# Swapping side chains on a minibinder for glutaredoxin

The target is a glutaredoxin, a small redox protein, from the Straboviridae family of phages. The binding site spans loops and neighbouring parts of helices and strands.

Target sequence: MITIYGIPEEVGRCYSCKEAVRLCNEYGIEYKFIPVLYNTEDGFDYHRDTIISLAKLLNKQNLSIMYPQIFIDDKPVGGLSGLKSYIGDIYE

Starting binder, 78 residues: NLLQVVIEKAKELLEEAKKNGLSEDDYYDIASEKFNEMREIFKKNGVSERKIDKYFQLFAYLSGQGKEGFEEESKKLQ

Predicted starting complex, target first:
Amino acid sequence: MITIYGIPEEVGRCYSCKEAVRLCNEYGIEYKFIPVLYNTEDGFDYHRDTIISLAKLLNKQNLSIMYPQIFIDDKPVGGLSGLKSYIGDIYE
Amino acid sequence: NLLQVVIEKAKELLEEAKKNGLSEDDYYDIASEKFNEMREIFKKNGVSERKIDKYFQLFAYLSGQGKEGFEEESKKLQ
Repeated sequence: MITIYGIPEEVGRCYSCKEAVRLCNEYGIEYKFIPVLYNTEDGFDYHRDTIISLAKLLNKQNLSIMYPQIFIDDKPVGGLSGLKSYIGDIYE
Repeated sequence: NLLQVVIEKAKELLEEAKKNGLSEDDYYDIASEKFNEMREIFKKNGVSERKIDKYFQLFAYLSGQGKEGFEEESKKLQ
């Protein structure tokens, strides 16, 4: 079970978010995408409770977080390169 | 202004990424430096923790747009 915290396509560009989703689909890996930003009438805003929860999972003292943040079986692996490393280990 | 600080730090990160062909780990290290720089500026200016949190999300958003998206979105903010 892979969990991806990321910027959804309707809000803005995030190549690494899209590629993480694409890789999960390519390898038939079950995943959950958790959006961290959303559109408003005036632009976008952030899902504060979601990002506070993410910060706690990453053992961070503040919301200085880059996206995507990826978890495999509830263990953080970082961003896209962490996912690629996991996939390489399993499917090499 | 404080918005301009965020825009400039996101620009610096994007320029570093383009300049050197950075690994993801290196990119995240530079992003961490930019977060720290912004936090120090915001604290000196008496910015509330909640507003700092919002500025951090704006930085992540702008940085994630790529060069063309950054120029479009930063223009809208100014």

All structures and binding changes here are computed predictions, not experimental observations. Each mutant is compared with its parent, the best design so far, and every swap is in the binder.

## Y61F

Y61, on the binder's third helix, rests against target V11, L37 and F44. After Y61F, how well does this binder bind?

Prediction: Probably better than before. F61 keeps those neighbours, and binder Q65 gains contact with target R13. This greasy patch likely prefers a ring without a hydroxyl. The swap is kept.

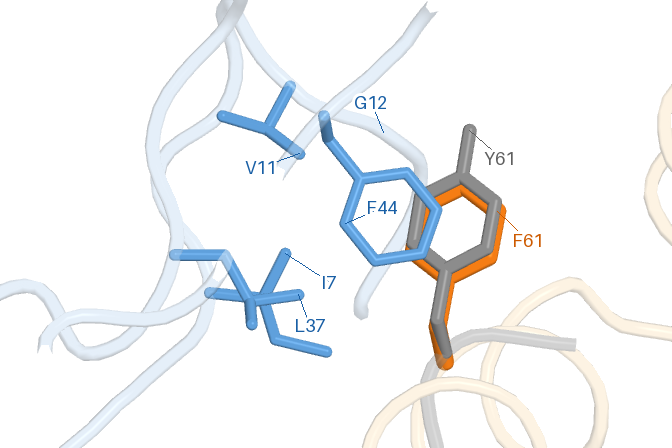
Y61F near target V11, L37 and F44, with the old side chain gray, the new one orange and target residues blue. Here and below, any dashes link polar atoms that lie close in one sampled model; some don't hold up in repeat predictions, and the text doesn't count them.

## F35K

Binder F35, on helix 2, lies across target S64, I65 and M66. Where does F35K stand relative to the parent?

Prediction: Far behind it. Lysine hydrogen bonds to target S64 but gives up I65 and M66, while binder Y27 also loses target M66. A polar bond seems a poor trade for that hydrophobic cover.

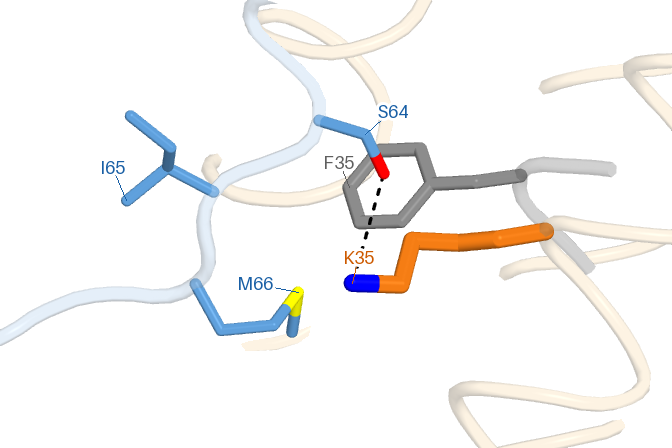
F35K beside target S64, I65 and M66.

## G64Y

Binder G64, on helix 3, only grazes target R13 and C14. Would swapping in tyrosine be an upgrade?

Prediction: No, a downgrade. The ring reaches target M66 and Y67 and bonds to the latter's backbone, but binder Q57 stops nestling against target Y67. Tyrosine may be too bulky here.

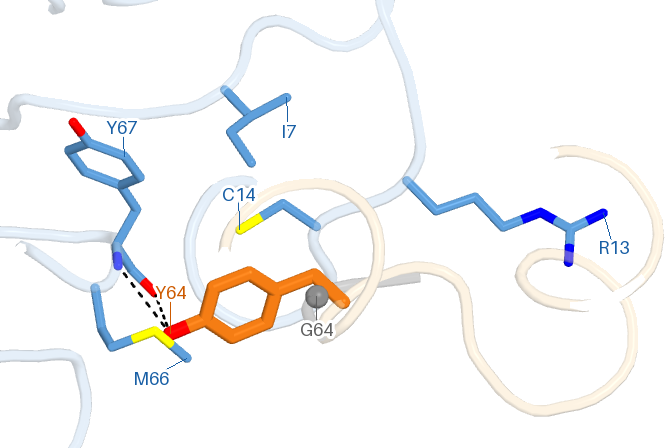
G64Y among target R13, C14, M66 and Y67.

## Q65M

On helix 3, binder Q65 leans on target R13 and hydrogen bonds to its backbone. Does Q65M enhance binding?

Prediction: No, it sharply reduces modelled binding. Methionine hardly reaches target R13, and its side chain cannot replace the amide's hydrogen bond, which probably explains the drop.

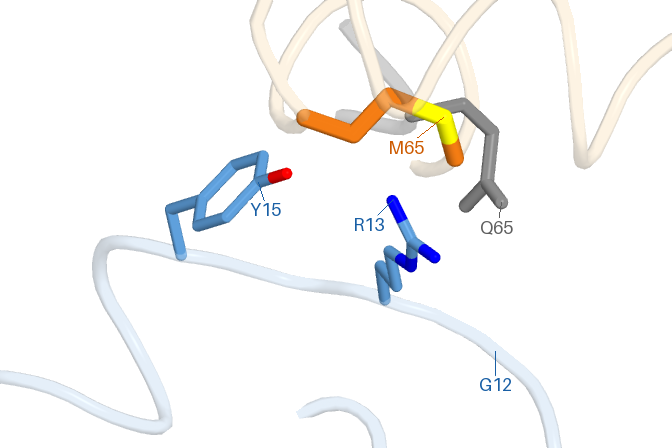
Q65M near target G12, R13 and Y15.

## F56E

Binder F56, on helix 3, covers target loop residues N62, L63 and S64. Which way does F56E move binding?

Prediction: Downward, with weaker binding expected. Glutamate hydrogen bonds to the side chain and backbone of target S64 but loses N62 and L63. The ring's broad coverage appears to be worth more.

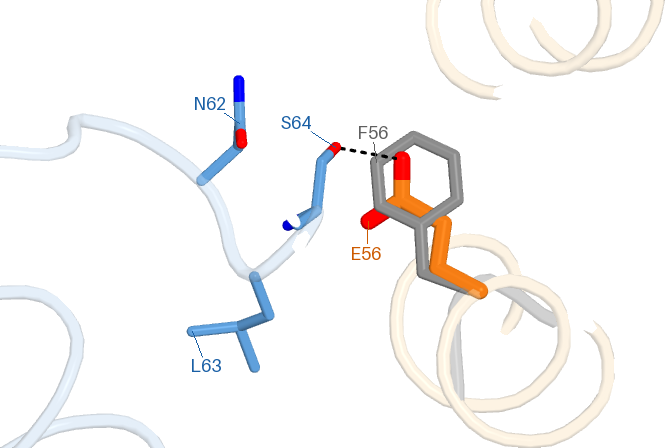
F56E alongside target N62, L63 and S64.

## G64A

The parent still has G64, just brushing target R13 and C14. How well does it bind after G64A?

Prediction: Probably better than before. The new methyl group settles against target C14, plausibly filling a small gap while also steadying the helix. G64A joins Y61F in the parent.

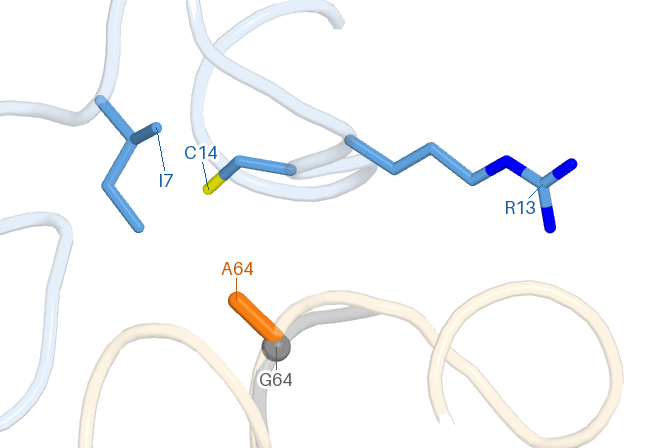
G64A near target I7, R13 and C14.

## L58I

Binder L58, on helix 3, sits against target F44. Where does L58I place relative to the parent?

Prediction: Ahead of it. Isoleucine only skims target F44. Meanwhile, target Y67 gains a backbone hydrogen bond from binder Y28 and loses its packing with binder Q57. These mixed changes offer no clear explanation. L58I is carried forward.

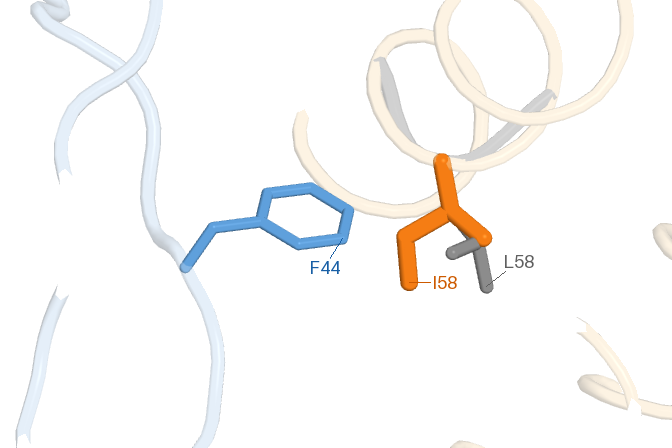
L58I beside target F44.

## D53L

Binder D53, on helix 3, forms a salt bridge with target R48 and touches target L63. Suppose leucine takes its place: is that an upgrade?

Prediction: No, it is a step down. Leucine meets target Y46 and L63, but the salt bridge goes, as does binder Q57's bond to the target L63 backbone. Losing the charge pair is the likely cost.

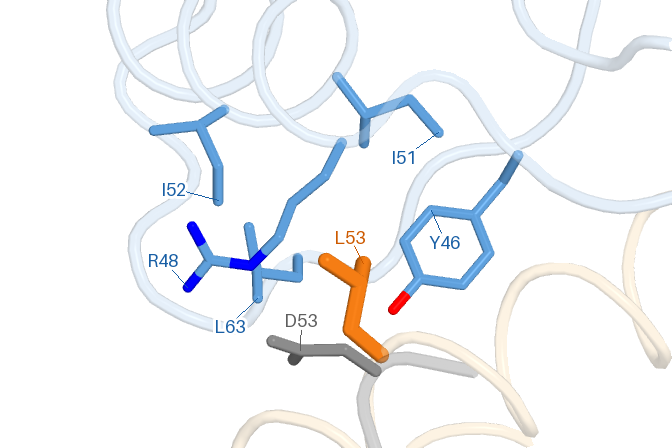
D53L among target Y46, R48 and L63.

## Y28N

On helix 2, binder Y28 contacts target M66 and G79 and bonds to the backbone of target Y67 and P68. Does Y28N enhance binding?

Prediction: No, computed binding is essentially unaltered. Asparagine keeps only target M66, and binder E24 loses some contacts. New hydrogen bonds from binder E24, S32 and N36 may compensate. The parent keeps tyrosine.

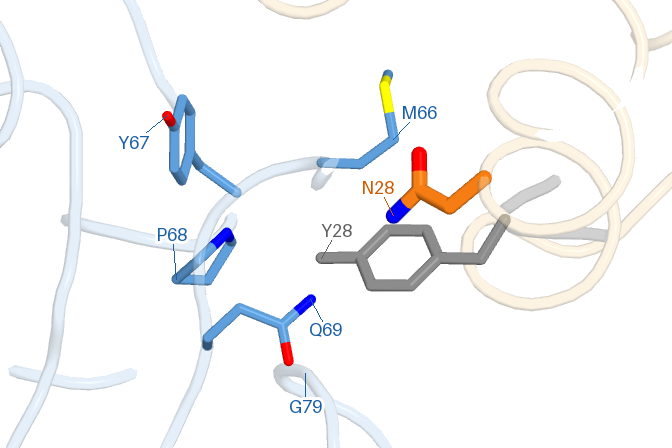
Y28N near target M66, Y67, P68 and G79.

## D53F

Binder D53 still pairs with target R48 and touches target L63. In which direction does D53F shift binding?

Prediction: Steeply downward. The ring touches target Y46, R48, I51 and L63 but offers no negative charge. As with leucine, extra hydrophobic contact apparently cannot replace the salt bridge.

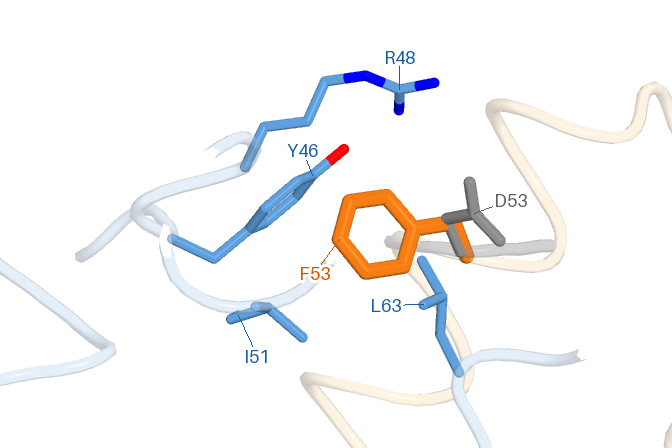
D53F among target Y46, R48, I51 and L63.

## F61V

Binder F61 now nestles among target V11, G12, L37 and F44. After F61V, how well does the binder bind?

Prediction: Probably far less well. Of those target residues, valine reaches only F44, and contacts along binder helix 2 rearrange. It seems too short to span the patch.

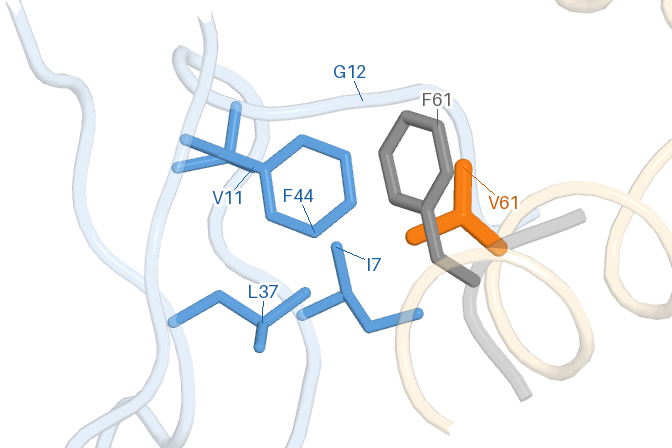
F61V near target V11, G12, L37 and F44.

## F61L

This mutant puts leucine in place of the same ring, which touches target V11, G12, L37 and F44. Where does it stand against the parent?

Prediction: Far behind. Leucine contacts target I7, L37 and F44 but misses V11 and G12. Together with valine, this suggests that the ring's size and shape matter beyond greasiness alone.

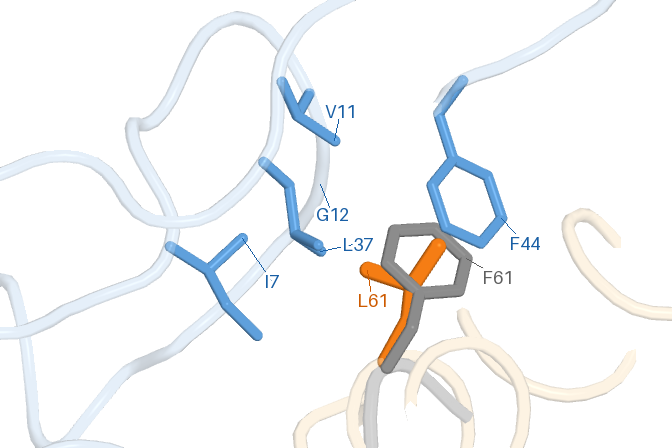
F61L near target I7, V11, G12, L37 and F44.

## A64S

Binder A64 rests on target C14. Would serine there be an upgrade?

Prediction: No, more of a wash. Serine keeps that contact and bonds to the target R13 backbone, perhaps just repaying the cost of taking its hydroxyl out of water. Alanine stays.

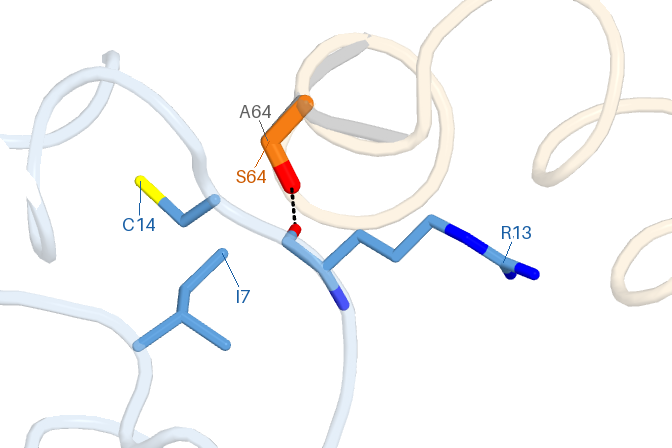
A64S beside target I7, R13 and C14.

## D26E+Y28N+A64S

Binder D26, on helix 2, has no lasting target contact. Binder Y28 meets target M66, Y67, P68 and G79, and binder A64 meets target C14. Does D26E+Y28N+A64S enhance binding?

Prediction: No, expected binding is about the same. E26 stays off the target, N28 grazes target M66, and S64 touches target C14 and bonds to the target R13 backbone. This fits the neutral results for Y28N and A64S alone. None is kept.

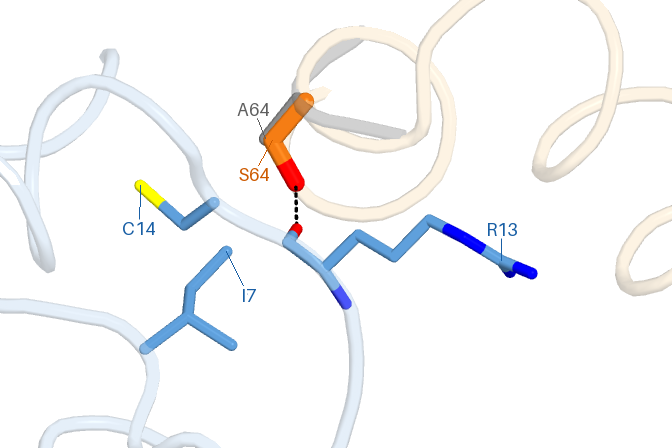
The A64S swap of this mutant, near target I7, R13 and C14.

## L2M+K18E+I30L

Binder L2 and K18 on helix 1, and I30 on helix 2, make no consistent contact with the target. Which way does L2M+K18E+I30L move binding?

Prediction: Upward, with modelled binding improving. The new residues also stay off the interface, and binder F59 loses touch with target M66. The contacts don't explain the gain, and no single swap can take the credit. All three enter the parent.

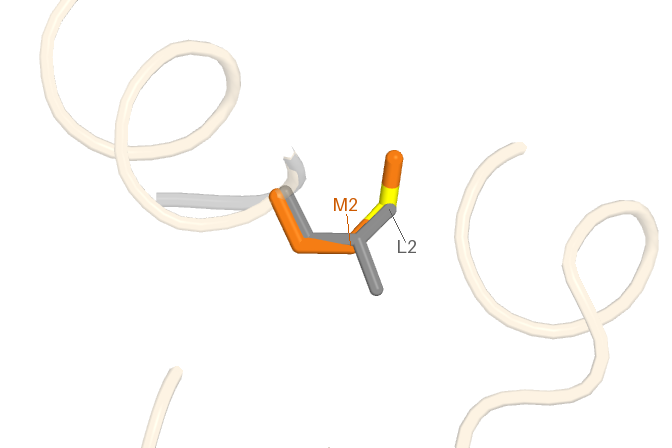
The L2M swap of this mutant, with no target residue close enough to draw.

## E24L

Binder E24, on helix 2, lies against target G79, L80 and S81, hydrogen bonding to the last two. How well does the binder bind after E24L?

Prediction: Probably about as well as before. Leucine loses the bonds but still touches target L80 and S81, so nonpolar contact may make up the difference. Glutamate stays.

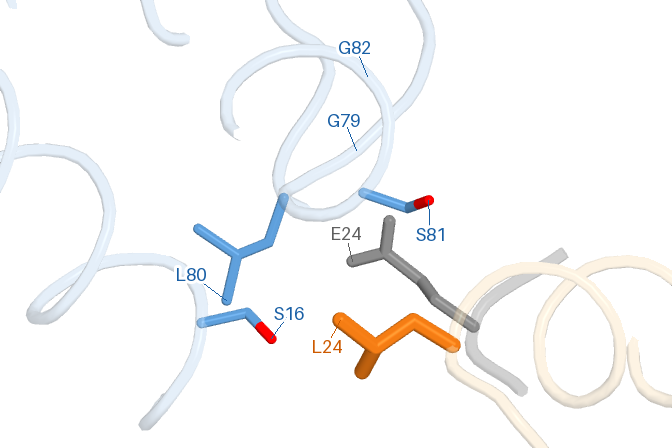
E24L near target G79, L80 and S81.

## R50K

Binder R50, on helix 3, touches target R48, bringing like charges close. Where does R50K stand relative to the parent?

Prediction: Level with it. Lysine still touches target R48 and is still positive, so any relief from repulsion is probably small. Arginine stays.

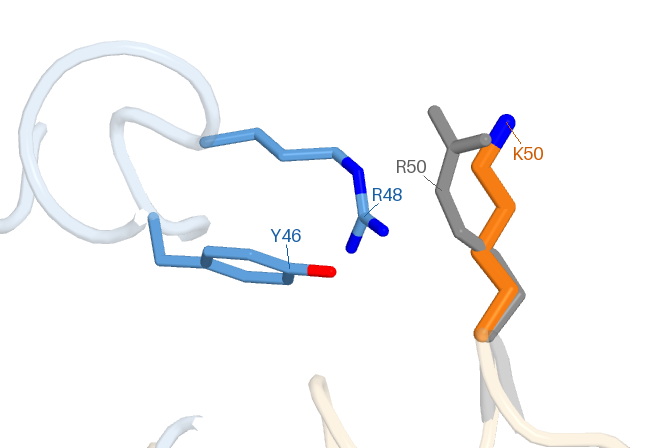
R50K beside target Y46 and R48.

## L2M+K18E+I30L+L58I+Y61F+G64A

The best design carries these six swaps. It is predicted to bind far better than the start, and its interface is modelled with confidence.

Final sequence: NMLQVVIEKAKELLEEAEKNGLSEDDYYDLASEKFNEMREIFKKNGVSERKIDKYFQIFAFLSAQGKEGFEEESKKLQ

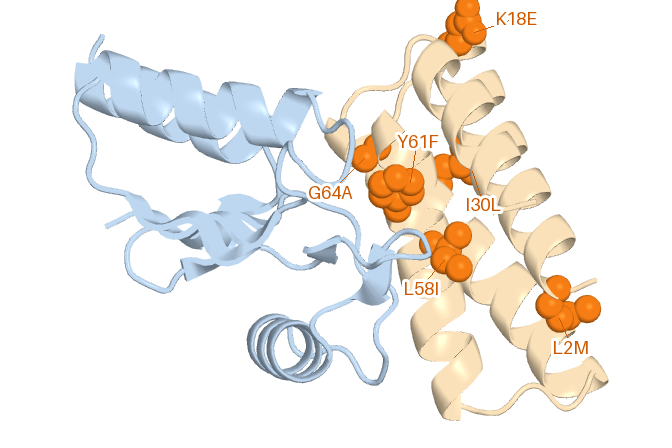
The final complex, with the target pale blue, the binder pale orange and side chains that differ from the start as orange spheres.

## What this target wants

The predictions favor an interface carried by binder helices 2 and 3, with phenylalanine at three positions: 35 over target S64 to M66, 56 against target L63 and S64, and 61 among target V11, G12, L37 and F44. They also favor two polar partnerships, binder D53 with target R48 and binder Q65 with the target R13 backbone.

Binder position 64 does best with a small side chain, alanine or serine, against target C14, and 58 prefers isoleucine to leucine. Positions 24, 28 and 50 tolerate the swaps tried, while residues away from the interface can still matter.

On the binder, the predictions argue against lysine at 35, glutamate at 56, a smaller aliphatic residue at 61, a bulky ring at 64, and hydrophobic replacements at 53 or 65, even when those swaps make new contacts.